Side-chain edits to a minibinder against phosphopantetheine adenylyltransferase

The target was phosphopantetheine adenylyltransferase from Methanocorpusculum sp., an enzyme of coenzyme A biosynthesis. The site comprised one face of a helix and the neighboring strands and loops.

Target sequence: MRVIVGGTFDLLHAGHKALLSCAFEKAGEGGAVYIGLSADSFANRKSHPVHPYAERRAKLIRWIESAGFSASHSYTIEPLYGQYGEALSAEFDALVVSFETYPAGERINEMRKAAGRSPVELVRVPCVTAEDGKAVSTTRIYEGEVTQSGAVLR

Starting binder, 87 residues: QERTPEEIAERLLDAFMRFVRGVEEGDEEAVEELEAALTEFVREMFGDASPEEDIELIRRTKEEGPSDEFFDLLLRSVLLASIMLYN

The predicted pose of the binder on its target:
């Protein structure tokens, strides 16, 4: 299957890893995962600085390779926006979404339906929660509240 | 009184929905609004980037109907706008 997932993926935390693992599992053996990675100009609109695109991409590749997914899958990492002529294929089977991105998936399917195209499968991944019961997020890690694995800091 | 980044993202989402609903009805204002909303979004998010190729794609989509390239534009734009709205 062809599966799409998008995000900033800064400080690659347990929530990001769950999302990406789900994308590879959904793609299945011989499947392809298309990873849209947000550019620095977009990413730097957060309340904290984010690592440069090249560093985020390199860490993402390192994790994917260490997890062993490339043994039975292909993947690409492309800017989520930057060069509109460098298209991801519009033919894809599923979009992997988190709690935060699920509304985007519903919007995409509403617009596809309005334009006469069939919906794509939305694969929803539950939030990964920290030890305090709140979601792990990059903002909380930068603020020193939690670790990338979800341990609460003092 | 400039739009906030969130208002720019909401404008883009609304413009896409109006465009896809209005393609068969000949809604010329929907075409112009989507072009303007996308231009504002691209400039807000990426500075001097020009969406000229995407504007041409929007105009072609009005004349010829939605293509795979149009749905790629839609996917990327909606994902980016929604990430901004929903953090």
């Amino acid at each position: 299957m062809r599966v799409i997932v998008g995000g900033t993926f800064d400080l690659l935390h347990a929530g990001h890893k769950a999302l990406l693992s789900c994308a590879f599992e959904k793609a299945g053996e011989g499947g392809a995962v298309y990873i849209g990675l947000s550019a620095d100009s977009f990413a730097n609109r957060k309340s904290h600085p984010v690592h440069p695109y090249a560093e985020r991409r390199a860490k993402l590749i390192r994790w994917i390779e260490s997890a062993g997914f490339s043994a039975s899958h292909s993947y690409t990492i492309e800017p989520l926006y930057g060069q509109y002529g460098e298209a991801l294929s519009a033919e894809f089977d599923a979009l992997v979404v988190s709690f935060e991105t699920y509304p985007a998936g519903e919007r995409i399917n509403e617009m596809r339906k309005a334009a006469g195209r069939s919906p794509v499968e939305l694969v929803r991944v539950p939030c990964v929660t920290a030890e305090d019961g709140k979601a792990v997020s990059t903002t909380r890690i930068y603020e020193g509240e939690v670790t990338q694995s979800g341990a609460v800091l003092r | 009184q400039e739009r906030t980044p969130e208002e720019i993202a909401e404008r883009l989402l609304d413009a896409f929905m109006r465009f896809v609903r209005g393609v068969e009805e000949g809604d010329e204002e929907a075409v112009e609004e989507l072009e303007a909303a996308l231009t504002e979004f691209v400039r807000e998010m990426f500075g001097d980037a020009s969406p000229e190729e995407d504007i041409e794609l929007i105009r072609r989509t009005k004349e010829e109907g939605p293509s795979d390239e149009f749905f790629d534009l839609l996917l990327r734009s909606v994902l980016l706008a929604s990430i901004m709205l929903y953090n």

All structures and binding effects described here came from computation rather than measurement. Each trial began from the best design so far, and edited positions always belong to the binder.

Trial 1 changed V to A at position 78, in the fourth helix, where valine lay against target A104, I108 and M111. Predicted binding tied with the starting design, which was retained. Alanine kept only I108, while binder D14 gained a salt bridge to target R107, perhaps offsetting the lost packing.

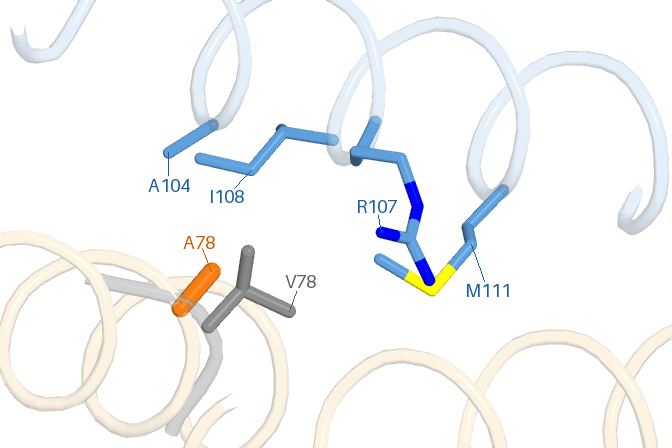
V to A at position 78, with the old side chain gray, the new one orange and target A104, R107, I108 and M111 blue. In every panel, a dashed line is a polar contact in that particular model; a bond that most other predictions lack is treated as absent in the text.

Trial 2 made two edits in the same helix, F to Y at position 71 and L to V at position 79. F71 had rested on target R112, A115 and R117, and L79 on target L80, L95 and I108. Modelled binding was far weaker. The variant could not be placed reliably, so the added hydroxyl, the shorter side chain or both might have been responsible.

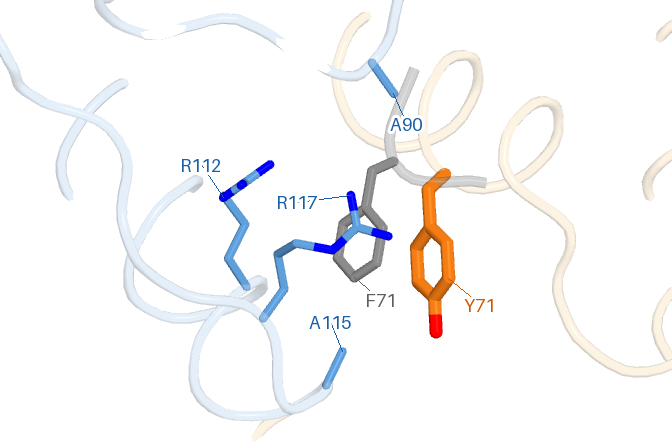
F to Y at position 71, overlaid on the earlier pose, with target A90, R112, A115 and R117.

Trial 3 combined D to P at position 68 with L to K at position 80, also in the fourth helix. The aspartate had touched target A90 and formed a salt bridge with R117; the leucine had met target F42, L80 and Y81. Predicted binding suffered severely, and no dependable pose emerged. Losing the salt bridge or putting a charge into a hydrophobic patch could each have contributed.

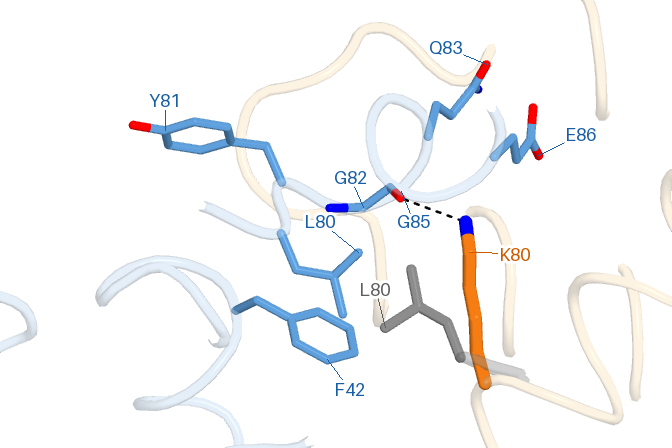
L to K at position 80, near target F42, L80 and Y81.

Trial 4 changed F to N at position 71, removing the ring beside target R112, A115 and R117. The prediction was a loss of affinity. Asparagine touched target M111 and R112 and hydrogen-bonded to the M111 backbone, but the binder shifted and its first helix lost some packing. A small polar group apparently could not replace the larger nonpolar surface.

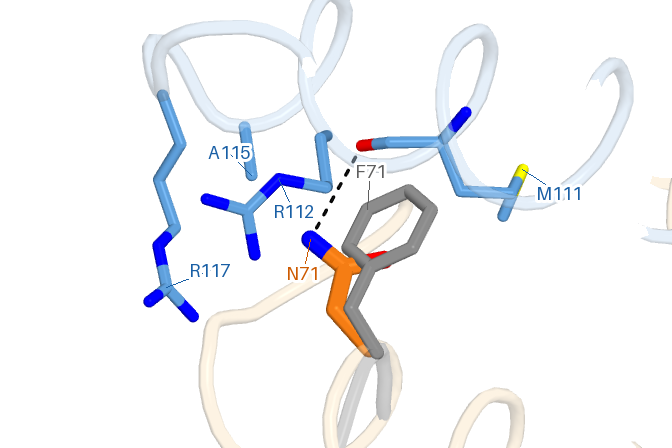
F to N at position 71, with the old binder overlaid on the new pose, near target M111, R112, A115 and R117.

Trial 5 changed L to S at position 75, a fourth-helix residue in contact with target F92. Computed binding weakened relative to the starting design. Serine only grazed target I108, and the pose moved, separating binder L13 from target R107 and binder M17 from target E110 and M111. Leucine's hydrophobic bulk had probably helped seat the binder.

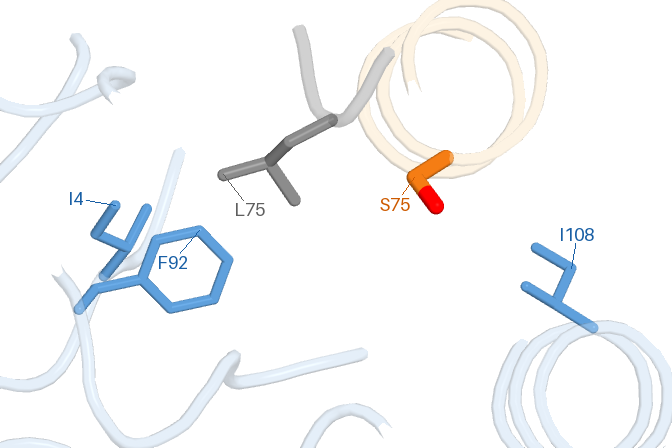
L to S at position 75, with target I4, F92 and I108.

Trial 6 paired P to W at position 66 with F to Y at position 71. The loop proline had just brushed target A115, which F71 contacted along with target R112 and R117. The variant showed far poorer predicted binding and had no trustworthy pose. Tyrosine was shared with trial 2, casting suspicion on its hydroxyl, but neither trial isolated it.

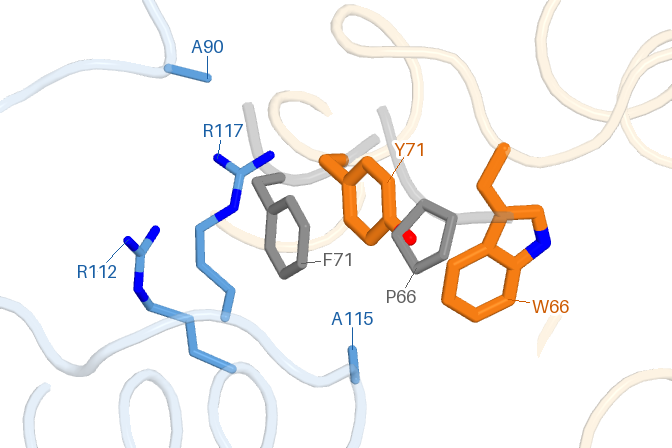
F to Y at position 71 and P to W at position 66, overlaid on the earlier pose, with target A90, R112, A115 and R117.

Trial 7 changed F to Q at position 71, beside target R112, A115 and R117, and L to F at position 75, beside target F92. The predicted advantage lay heavily with the starting design. The variant's placement was uncertain. Glutamine may have shared asparagine's drawback of polarity, and the new ring may have crowded its neighbors.

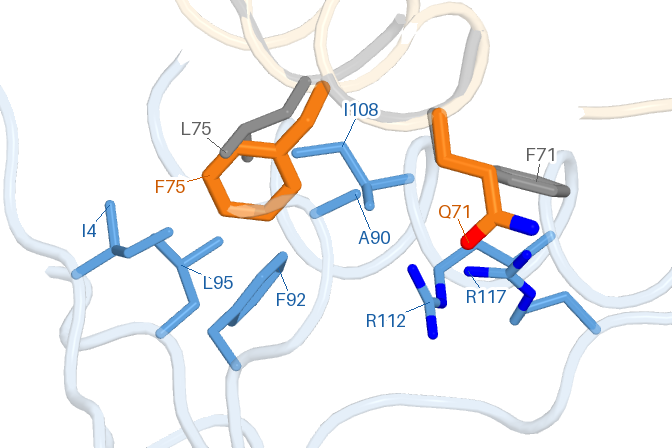
F to Q at position 71 and L to F at position 75, overlaid on the earlier pose, near target F92, I108, R112 and R117.

Trial 8 changed R to Y at position 76, in the fourth helix, where arginine lightly touched target E78, P79, L80, Y84 and L88. Computed binding was far weaker, with no reliable pose. Such faint original contacts did not explain the drop, although a rigid ring might have fitted poorly where a flexible chain had lain.

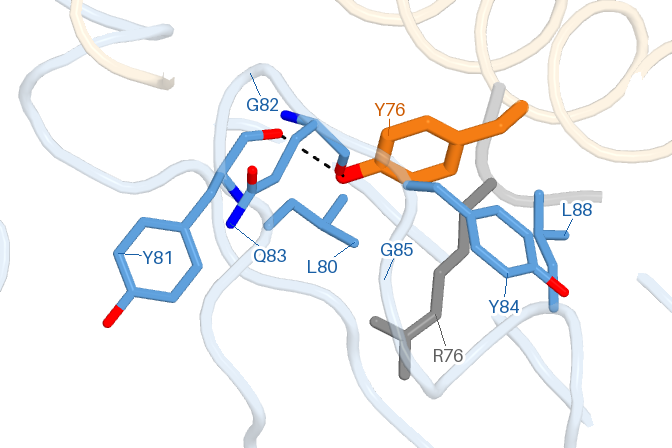
R to Y at position 76, near target L80, Y81, Y84 and L88.

Trial 9 joined V to M at position 42, in the second helix, with L to E at position 79. The valine had contacted target Y81, and the leucine target L80, L95 and I108. Predicted binding suffered greatly, and the complex could not be modelled with confidence. Burying a carboxylate among hydrophobic residues was a plausible cause, though methionine's effect could not be separated.

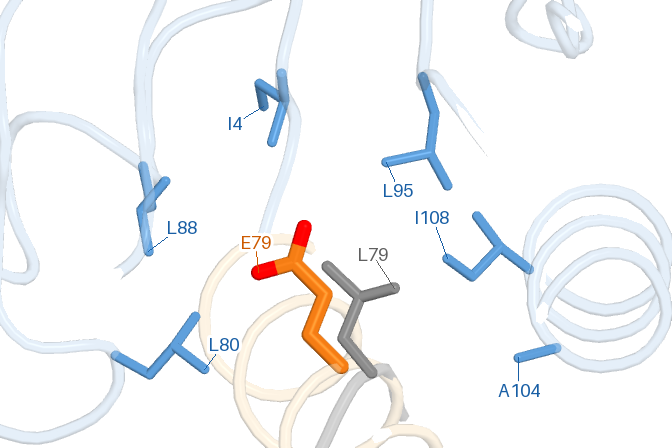
L to E at position 79, near target L80, L88, L95 and I108.

Trial 10 changed D to W at position 68, which had engaged target A90 and R117, and L to T at position 79, which had faced target L80, L95 and I108. A large loss of affinity was predicted, again without a dependable pose. The missing salt bridge or the smaller, more polar threonine could have been responsible. The starting design remained the best so far.

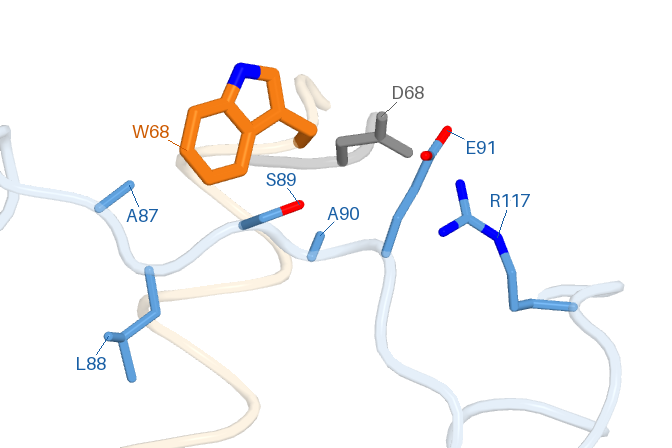
D to W at position 68, overlaid on the earlier pose, near target A90, E91 and R117.

Trial 11 changed F to I at position 46, in the second helix, where the ring lay against target F42 and Y81. Computed binding improved, and the edit was carried forward. Isoleucine kept both neighbors, and its backbone hydrogen-bonded to target S41 in place of that of binder M45. Binder D54 gained a hydrogen bond to target Y81, while binder E44 lost its salt bridge to target R45. The smaller side chain may have let the binder settle better against these loops.

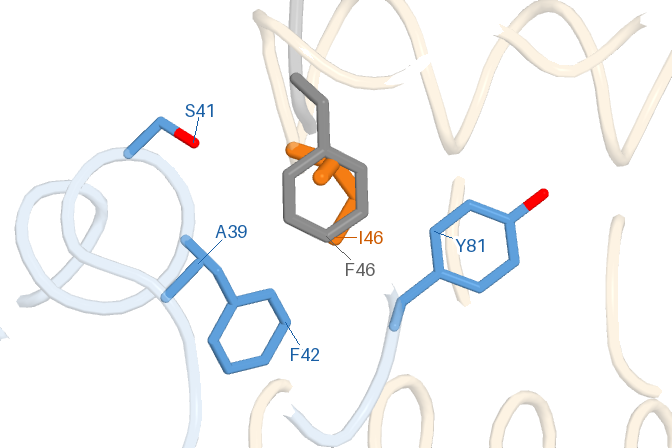
F to I at position 46, with target A39, S41, F42 and Y81.

Trial 12 added F to M at position 71 and S to F at position 77, both in the fourth helix. F71 had rested on target R112, A115 and R117, whereas the serine had no consistent partner. The variant showed better predicted binding, and both edits were kept. Methionine retained those contacts and added target A90, F77 met target Y81, and the backbone of binder P66 hydrogen-bonded to target R117. A more adaptable nonpolar chain, the new aromatic contact or both could have supplied the gain.

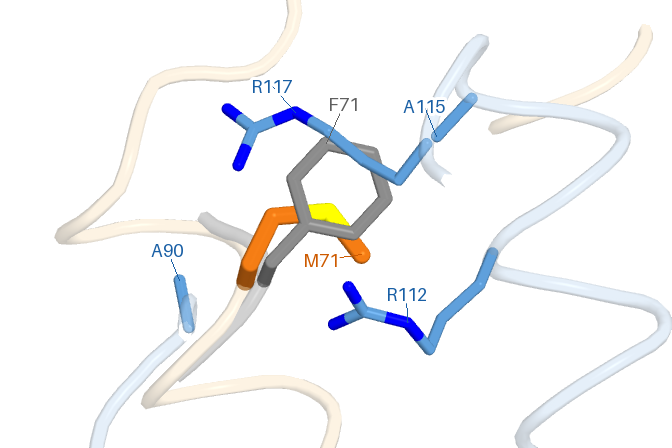
F to M at position 71, with target A90, R112, A115 and R117.

Trial 13 combined E to A at position 56, a third-helix residue without lasting target contact, and L to I at position 80, which touched target F42 and L80. The predicted advantage went to the best design so far. Isoleucine kept the same partners and alanine gained none, so the contacts left the loss unexplained.

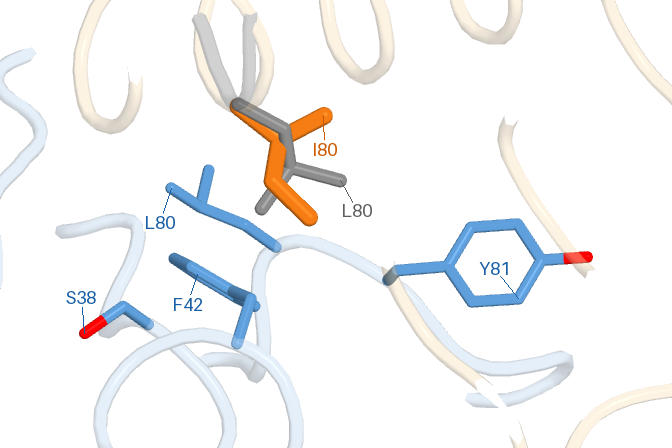
L to I at position 80, with target S38, F42, L80 and Y81.

Trial 14 changed A to E at position 49, a loop residue resting on target Y81. Modelled binding was roughly equivalent, and the edit was not kept. Glutamate found no stable partner, and binder S50 and D54 lost their hydrogen bonds to target Y81. Binder D48 bonded to that tyrosine instead, possibly compensating.

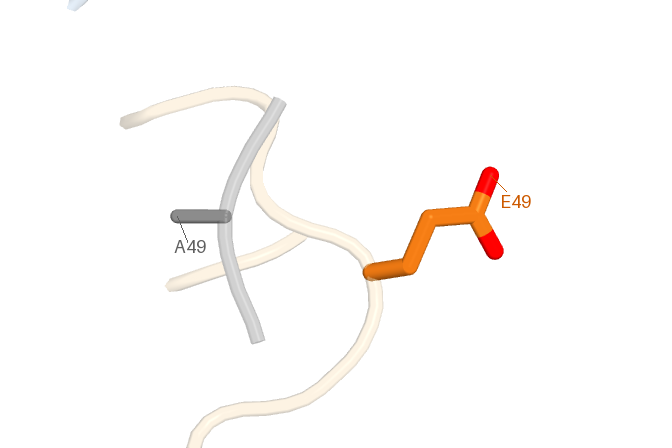
A to E at position 49, with the old binder overlaid on the new pose and no target residue near enough to draw.

Trial 15 changed R to E at position 76. By this stage, the arginine hydrogen-bonded to the backbone of target P79 and E86 and lay against target L80 and L88. Predicted binding was essentially unaffected, so arginine stayed. Glutamate touched target L80 and Y81 and bonded to the backbone of target Y81 and G82. Together with trial 8, this suggested that a flexible polar chain mattered more than the sign of its charge.

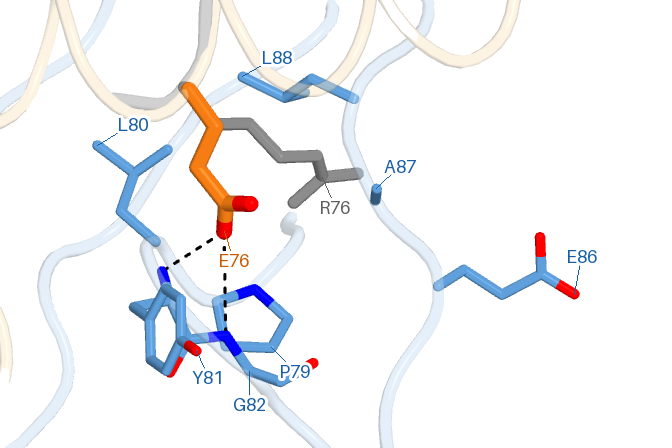
R to E at position 76, near target P79, L80, Y81, G82 and E86.

Trial 16 paired A to E at position 49, beside target Y81, with L to V at position 74, where the fourth helix met target M111. Little change in affinity was predicted, and neither edit was adopted. Valine still reached M111, and binder D48 again engaged target Y81 while the glutamate stayed unpartnered. A shorter hydrophobic chain seemed tolerable at position 74.

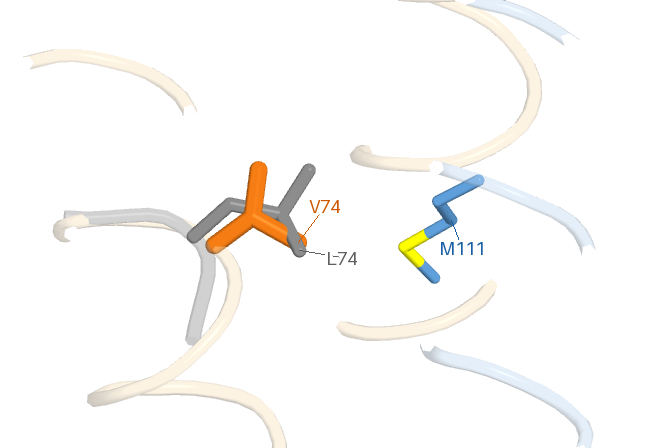
L to V at position 74, with target M111.

The best design overall came from trial 12 and carried F to I at position 46, F to M at position 71 and S to F at position 77. It was predicted to bind far better than the starting design, with a confidently modelled interface.

Final sequence: QERTPEEIAERLLDAFMRFVRGVEEGDEEAVEELEAALTEFVREMIGDASPEEDIELIRRTKEEGPSDEFMDLLLRFVLLASIMLYN

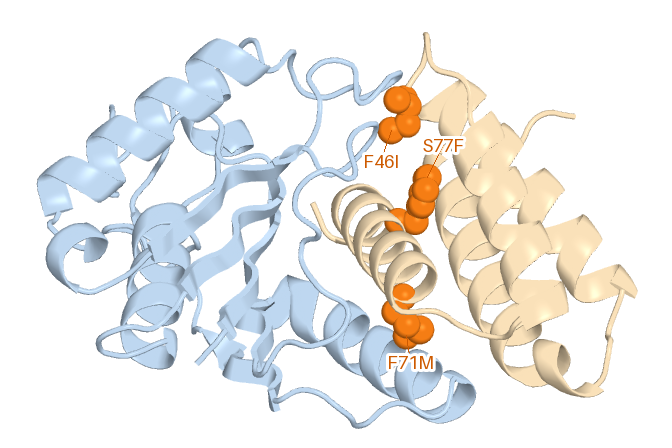
The final complex, with the target pale blue, the binder pale orange and side chains that differ from the start as orange spheres.

Overall, the predictions favored a hydrophobic face along the binder's fourth helix. This meant a sizeable nonpolar residue at position 71, against target R112, A115 and R117, and leucine at position 75, against target L88, F92 and I108. Keeping leucine at positions 79 and 80 also appeared preferable, although both were changed only alongside other edits. Binder positions 74 and 78 tolerated smaller nonpolar residues, while binder L13, F16, M17 and V20 covered target M111 from the first helix.

Around target F42 and Y81, the predictions favored isoleucine over phenylalanine at position 46, possibly helped by an aromatic residue at position 77, with a flexible polar chain at position 76. They argued against small polar residues at positions 71 and 75 and tyrosine at position 76. Less certainly, they also disfavored tyrosine at position 71, charges at positions 79 and 80, and removal of the salt bridge between binder D68 and target R117.